# Nanobody changes against a Stenotrophomonas TonB C-terminal domain-containing protein

Target sequence: MIGETADVEPKPVEKLPHFPRSIWMRSGSSLTCVVVVLDETGRPQEAIVSYPSRMGLTEQEKQVILSVQWTPAQVGGQVRPSLVSMDFEVR

Starting nanobody: QVQLVESGGGLVQAGGSLRLSCAASGATSGLKAMTWFRQAPGKEREFVAAVAIGTGLTTYLPSVKGRFTISRDNAKNTVYLQMSSLKPEDTAVYYCGGNIKLGSGPVSSRTYWGQGTQVTVSS

The predicted pose of the binder on its target:
């Protein structure tokens, strides 16, 4: 297989912050999924909603999501950019 | 086991256009987003564009916004990067990436990368 997958996946560096509750409640869905784009150092670059298909993130929601620092993805000890999925489920 | 295959790269004059394709195959049922990154010689890989598979929402590197368009084929796990008004600084290997959610829990995912396709923009 010529394609690459990380053998070390990103993880949050610190405990996750309190996210705005509007992330969970925006569309009447019990679940909001967000994909975050990370650079080679684990710094978030962008975030987009992958579910539900109603509305994107507000600027406030995006800023809190983008405040999370991650450890970088690695392939054979070399850092790589990556995407991470975050699920926000009503409980 | 997701395979990503990029195509459509090549040599083009400044001001020209190219369309890159990235086809995802294999165990794609958990695919959440697809992305393009690029790497010029001696530089870090740089985010270019991403599309969320479930919503179709897109985001772009500011320097390419308005010139590049990421889109997807609704019937396939294939995304395109339509590049127009190309500049020599767009010269790079363009890599397609795909993000898949693994298991349960708030953060559990994996990113697969293709081999890249070379884009060379001559002045």
């Amino acid at each position: 297989m010529i394609g690459e997958t990380a053998d070390v996946e990103p993880k949050p560096v610190e405990k996750l912050p309190h996210f705005p509750r509007s992330i969970w409640m925006r569309s009447g869905s019990s679940l909001t999924c967000v994909v975050v784009v990370l650079d080679e150092t684990g710094r978030p670059q962008e975030a987009i909603v992958s579910y539900p298909s109603r509305m994107g993130l507000t600027e406030q929601e995006k800023q809190v999501i983008l405040s999370v620092q991650w450890t970088p993805a690695q392939v054979g000890g070399q850092v790589r950019p990556s995407l991470v999925s975050m699920d926000f489920e009503v409980r | 086991q997701v395979q990503l295959v990029e195509s459509g790269g090549g040599l083009v004059q400044a001001g020209g256009s190219l369309r890159l394709s990235c086809a995802a195959s294999g165990a794609t049922s958990g695919l959440k987003a697809m992305t393009w990154f690029r790497q010029a010689p001696g530089k870090e890989r740089e985010f270019v564009a991403a599309v969320a598979i479930g919503t179709g929402l897109t985001t772009y590197l500011p320097s390419v916004k308005g010139r590049f368009t990421i889109s997807r084929d609704n019937a396939k796990n294939t995304v395109y990067l339509q590049m127009s008004s190309l500049k020599p600084e767009d010269t790079a290997v363009y890599y397609c990436g795909g993000n898949i959610k693994l298991g349960s829990g708030p953060v559990s995912s994996r990113t697969y990368w293709g081999q890249g396709t070379q884009v060379t923009v001559s002045s």

The nanobody covers target strands carrying Val35, Val37, Ile48 and Leu83, the nearby acids Glu9, Glu46 and Asp87, and the N-terminal tail. Numbering is sequential along each chain, not an antibody scheme.

All structures and effects on binding here are computed, not measured. Each variant is compared with the parent sequence, the best design so far. Changes are always in the nanobody.

## 1. Thr35Leu

Q: True or false: relative to the parent sequence, Thr35Leu is predicted to favor binding.

A: False; it strongly disfavors it. Either CDR1 side chain rests on target Leu83, but with leucine, nanobody Phe37 and Phe47 lose contact with target Val37 and Glu46, respectively. The extra bulk may pry the surfaces apart.

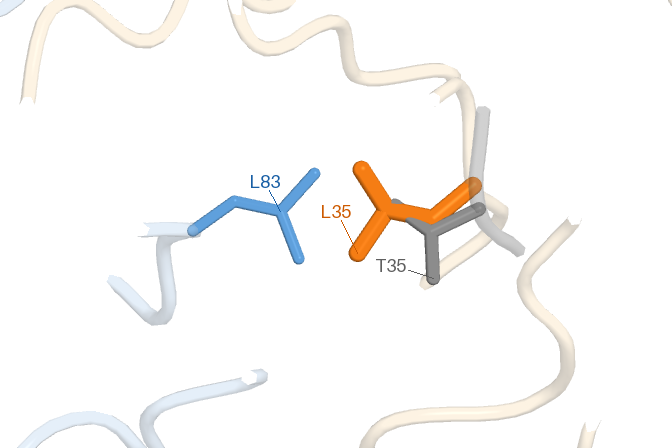
Thr35Leu beside target Leu83, with the old side chain gray, the new one orange and target residues blue. Here and below, any dashes link polar atoms that lie close in one sampled model; the text follows the consensus of the predictions, so the two can differ.

## 2. Asn99Leu

Q: Where does Asn99Leu land in predicted binding?

A: Above the parent sequence, which it replaces. In CDR3, asparagine hydrogen-bonds to target Ser85 and the Leu83 backbone. Leucine instead nestles against target Val35, Leu83 and Val84, a greasy patch that probably prefers a nonpolar partner.

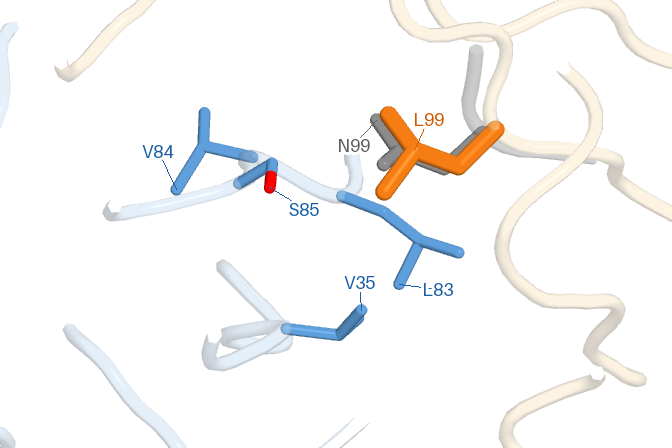
Asn99Leu with target Val35, Leu83, Val84 and Ser85.

## 3. Ala52Val

Q: After Ala52Val, does predicted binding go down?

A: Yes, it goes down. Both CDR2 residues touch target Ile48 and Ser50, but nearby nanobody Thr55 loses its hydrogen bond to the target Val49 backbone. Branched valine may crowd the loop.

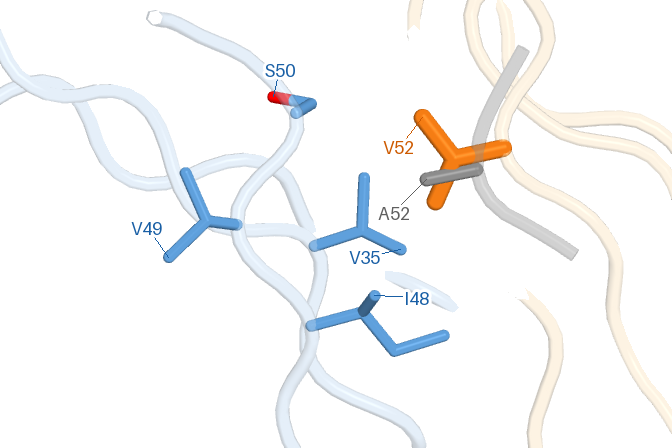
Ala52Val with target Ile48, Val49 and Ser50.

## 4. Val51Thr + Thr59Val + Leu99Pro + Gly105Ala

Q: True or false: these changes are predicted to favor binding.

A: False; they strongly disfavor it, and no reliable complex emerges. Valine cannot make Thr59's hydrogen bond to target Glu46, and proline could distort CDR3 at the nonpolar patch. Positions 51 and 105 only graze the target beforehand. No single change can be blamed.

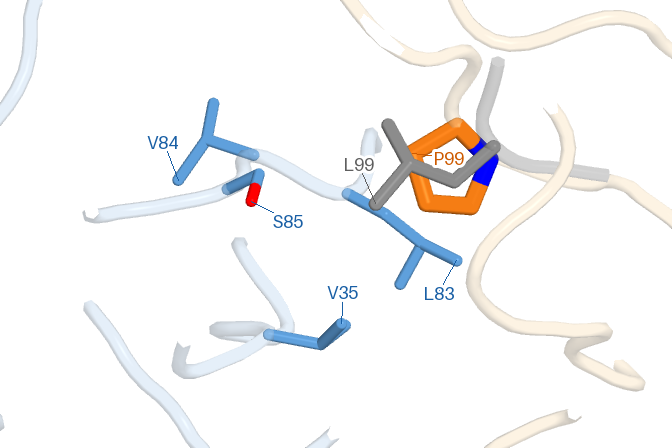
Leu99Pro, laid onto the parent's pose, with target Val35, Leu83 and Val84.

## 5. Arg110Lys

Q: Where does Arg110Lys land in predicted binding?

A: On par with the parent sequence, which stays. Lysine trades a hydrogen bond to target Thr5 for packing, while keeping the Ala6 backbone bond and Glu9 salt bridge. Either positive residue seems to serve this CDR3 position.

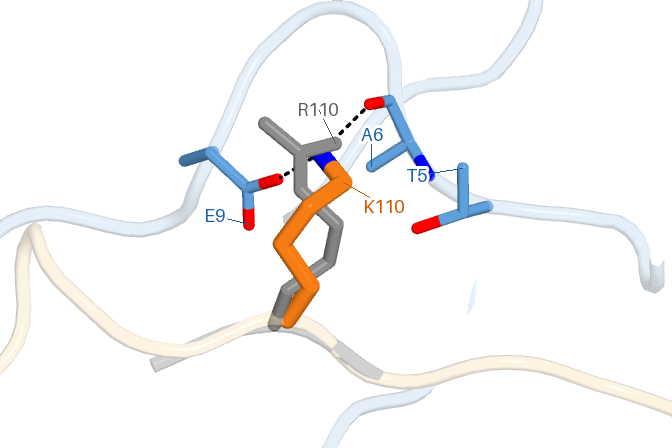
Arg110Lys with target Thr5, Ala6 and Glu9.

## 6. Thr55Ser

Q: After Thr55Ser, does predicted binding go down?

A: No, it stays level, and the change is not kept. Serine preserves the hydrogen bond to the target Val49 backbone and adds a backbone bond with Ser50, but packs less widely. Threonine's methyl appears dispensable.

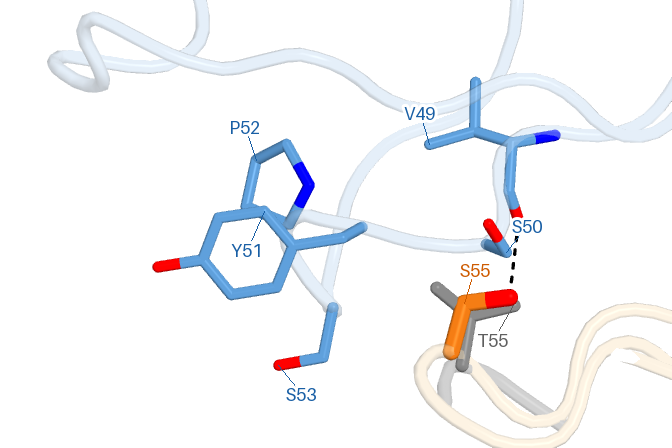
Thr55Ser with target Val49, Ser50 and Ser53.

## 7. Pro106Leu

Q: True or false: Pro106Leu is predicted to favor binding.

A: False; it is essentially unaffected, so proline stays. Proline only brushes target Ser85, whereas leucine reaches Leu16, Met86 and Phe88 and pairs backbones with Asp87. These CDR3 contacts do not explain the flat result.

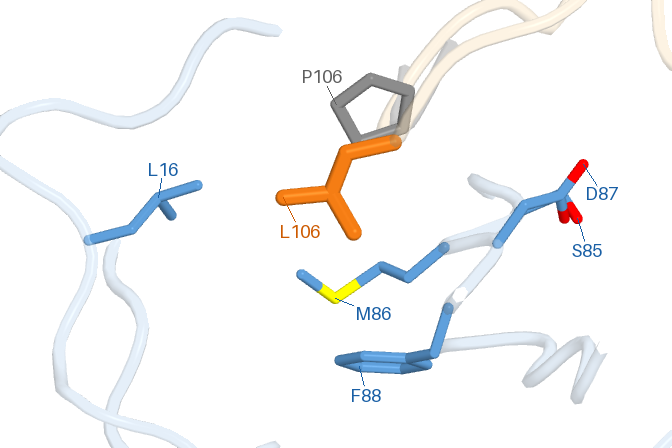
Pro106Leu with target Leu16, Met86, Asp87 and Phe88.

## 8. Leu57Val + Thr59Val + Leu99Met + Pro106Arg

Q: Where does this variant land in predicted binding?

A: Below the parent sequence. Val57 shifts from target Val49 to Ile48, Met99 exchanges Val84 for Ser85, and Arg106 bonds to Asp87 only through its backbone. Val59 still packs but loses the hydrogen bond to target Glu46, a plausible cost that is not isolated.

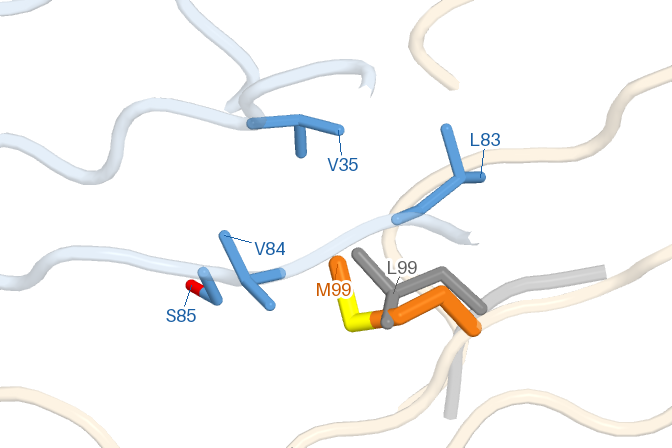
Leu99Met with target Val35, Leu83, Val84 and Ser85.

## 9. Ala50Pro + Thr55Pro + Ser109Thr + Thr111Asp

Q: After these changes, does predicted binding go down?

A: Yes, it drops. Thr109 gains a hydrogen bond to target Glu9, and Asp111 a salt bridge with Arg80. Pro50 settles on target Ile48, but Pro55 loses the Val49 bond and bonds to Ser53 instead. Two prolines may strain CDR2, or the new acid may carry its own cost.

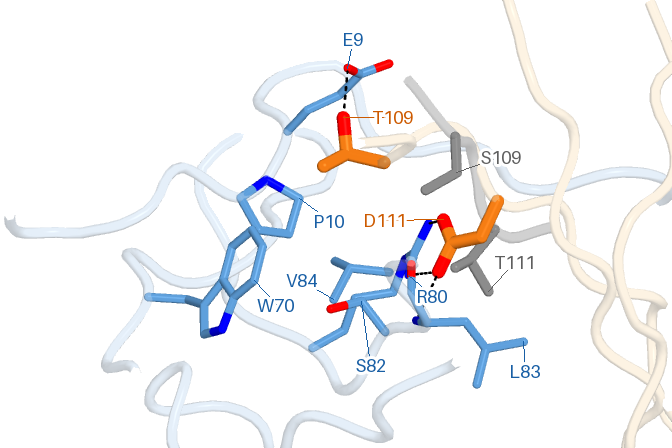
Thr111Asp and Ser109Thr with target Glu9, Arg80, Ser82 and Val84.

## 10. Thr55Ser + Ser104Arg + Pro106Tyr + Arg110Lys

Q: True or false: these changes are predicted to favor binding.

A: True, and all four enter the parent sequence. Ser104 has no lasting target contact, whereas arginine forms salt bridges with target Asp87 and Glu89. Tyr106 lays its ring against target Pro12 and Trp70. Ser55 and Lys110 repeat the contacts they make singly, when each is neutral. The gain therefore probably involves Arg104, Tyr106 or both, though neither is tested alone.

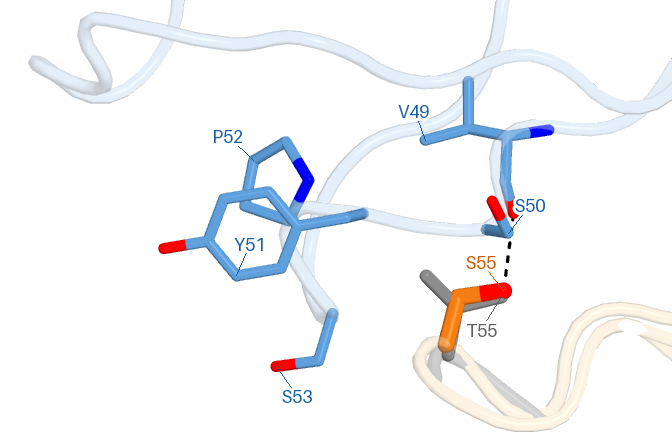
Thr55Ser with target Val49, Ser50 and Ser53.

## 11. Leu57Ala

Q: Where does Leu57Ala land in predicted binding?

A: On par, and leucine is retained. It only skims target Ile48, Val49, Met55 and Gly56, and alanine still skims the first two. This CDR2 side chain apparently contributes little.

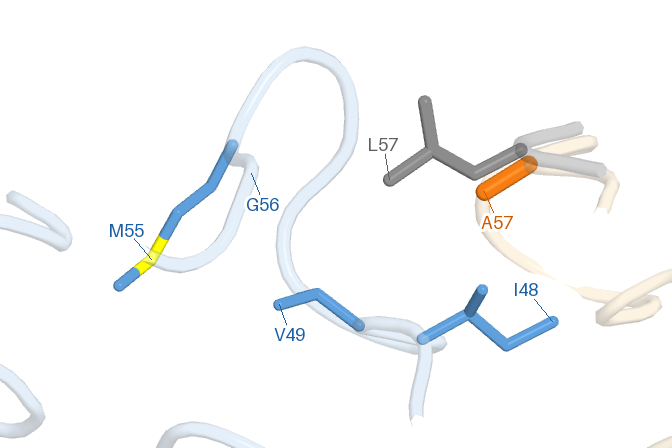
Leu57Ala with target Ile48, Val49, Met55 and Gly56.

## 12. Ser55Asn + Leu57Ala + Thr58Ala + Lys110Arg

Q: After these changes, does predicted binding go down?

A: No, it holds level, and the parent sequence stands. Asn55 keeps serine's hydrogen bond to the target Val49 backbone and also bonds to those of Ser50 and Pro52. Positions 57 and 58 remain peripheral. Arg110 loses the target Ala6 bond but keeps the Glu9 salt bridge, so the main polar links survive.

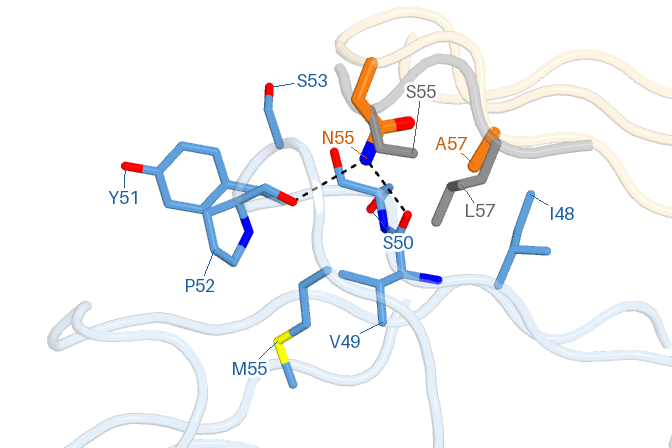
Ser55Asn and Leu57Ala with target Ile48, Val49, Ser50 and Pro52.

## 13. Thr111Glu

Q: True or false: Thr111Glu is predicted to favor binding.

A: False; it strongly disfavors it. Glutamate keeps threonine's contacts with target Ser82 and Leu83 but loses the backbone bond to Thr5. The nanobody's first three residues also lose contacts with the target's tail. A long, charged side chain may fit poorly here and displace that tail.

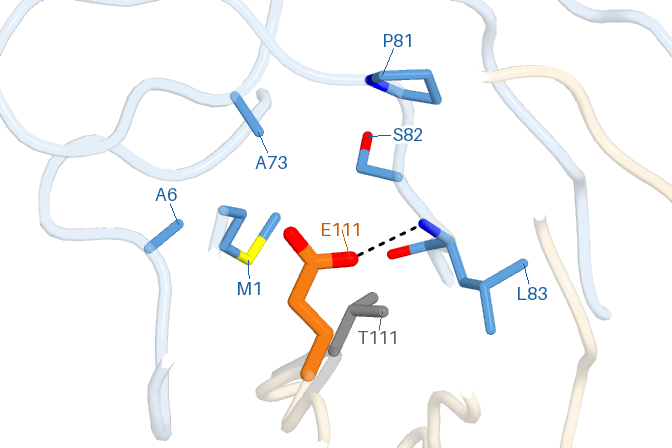
Thr111Glu with target Met1, Ala6, Ser82 and Leu83.

## 14. Thr58Gly + Leu99Ala + Tyr106Ile + Val107Ile

Q: Where does this variant land in predicted binding?

A: Far below the parent sequence. Ala99 retains only target Leu83 from leucine's patch, and Gly58 loses a faint touch on Ile48. Ile106 moves to target Leu16 and Met86, while position 107, previously unengaged, takes over Pro12 and Trp70. Reduced packing at 99 is a likely contributor, but is not isolated.

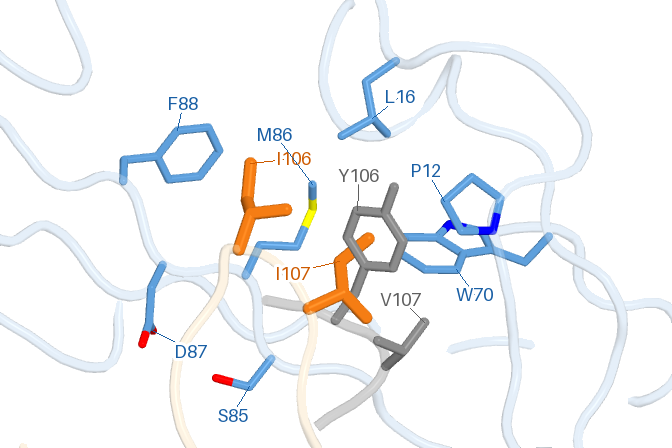
Tyr106Ile and Val107Ile, with the parent laid onto the new pose, near target Pro12, Leu16, Trp70 and Met86.

## 15. Gly54Tyr

Q: After Gly54Tyr, does predicted binding go down?

A: No, it stays level, and glycine remains. Glycine hardly meets target Ser50 and Ser53, while tyrosine lies against Tyr51 and Pro52. Nanobody Leu99 meanwhile loses target Val84 and Ser85, perhaps offsetting the new CDR2 packing.

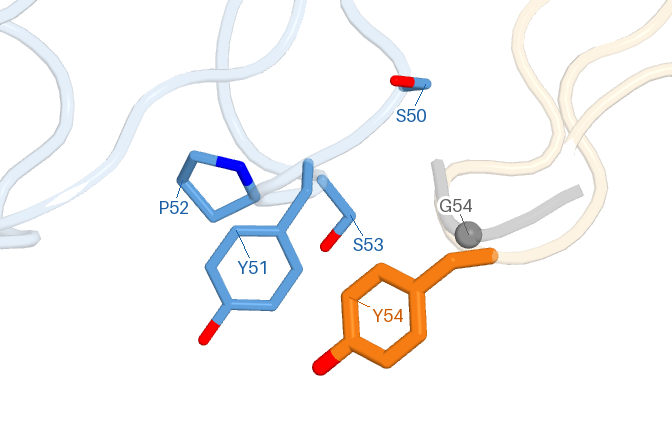
Gly54Tyr with target Ser50, Tyr51, Pro52 and Ser53.

## 16. Arg104Gly + Lys110Ser + Thr111Asp + Tyr112Asn

Q: True or false: these changes are predicted to favor binding.

A: False; they strongly disfavor it, leaving no trustworthy pose. They remove the charges paired with target Asp87, Glu89 and Glu9, add an acid at 111, and discard the ring resting on target Gly3 and Thr5. Lost charge complementarity is a reasonable, unproven explanation.

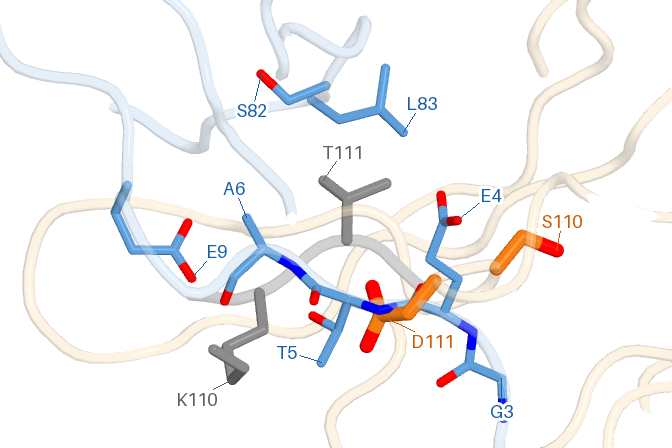
Thr111Asp and Lys110Ser, laid onto the parent's pose, with target Thr5, Glu9, Ser82 and Leu83.

## What the target wants

The best design is variant 10, carrying Thr55Ser + Asn99Leu + Ser104Arg + Pro106Tyr + Arg110Lys. It is predicted to bind far better than the start, with a confidently modelled interface.

Final nanobody: QVQLVESGGGLVQAGGSLRLSCAASGATSGLKAMTWFRQAPGKEREFVAAVAIGSGLTTYLPSVKGRFTISRDNAKNTVYLQMSSLKPEDTAVYYCGGLIKLGRGYVSSKTYWGQGTQVTVSS

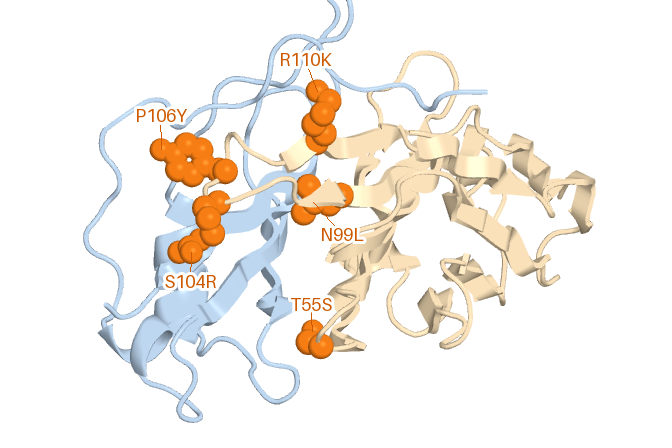
The final complex, with the target pale blue, the nanobody pale orange and side chains that differ from the start as orange spheres.

The predictions most clearly favor leucine at nanobody position 99, against target Val35, Leu83 and Val84. They also favor positive side chains facing the target's acids: Arg104 near Asp87 and Glu89, and lysine or arginine at 110 near Glu9. Tyr106 on target Pro12 and Trp70 accompanies the gain, though its share and Arg104's are unresolved.

In CDR2, the better-scoring designs keep a small polar residue at 55 bonded to the target Val49 backbone, and Thr59 bonded to target Glu46. Positions 54 and 57 appear tolerant.

The predictions argue against added bulk at nanobody Thr35 and Ala52, and against glutamate at Thr111. Less certainly, they discourage aspartate at 111, prolines at 50, 55 or 99, and stripping CDR3 of positive charge.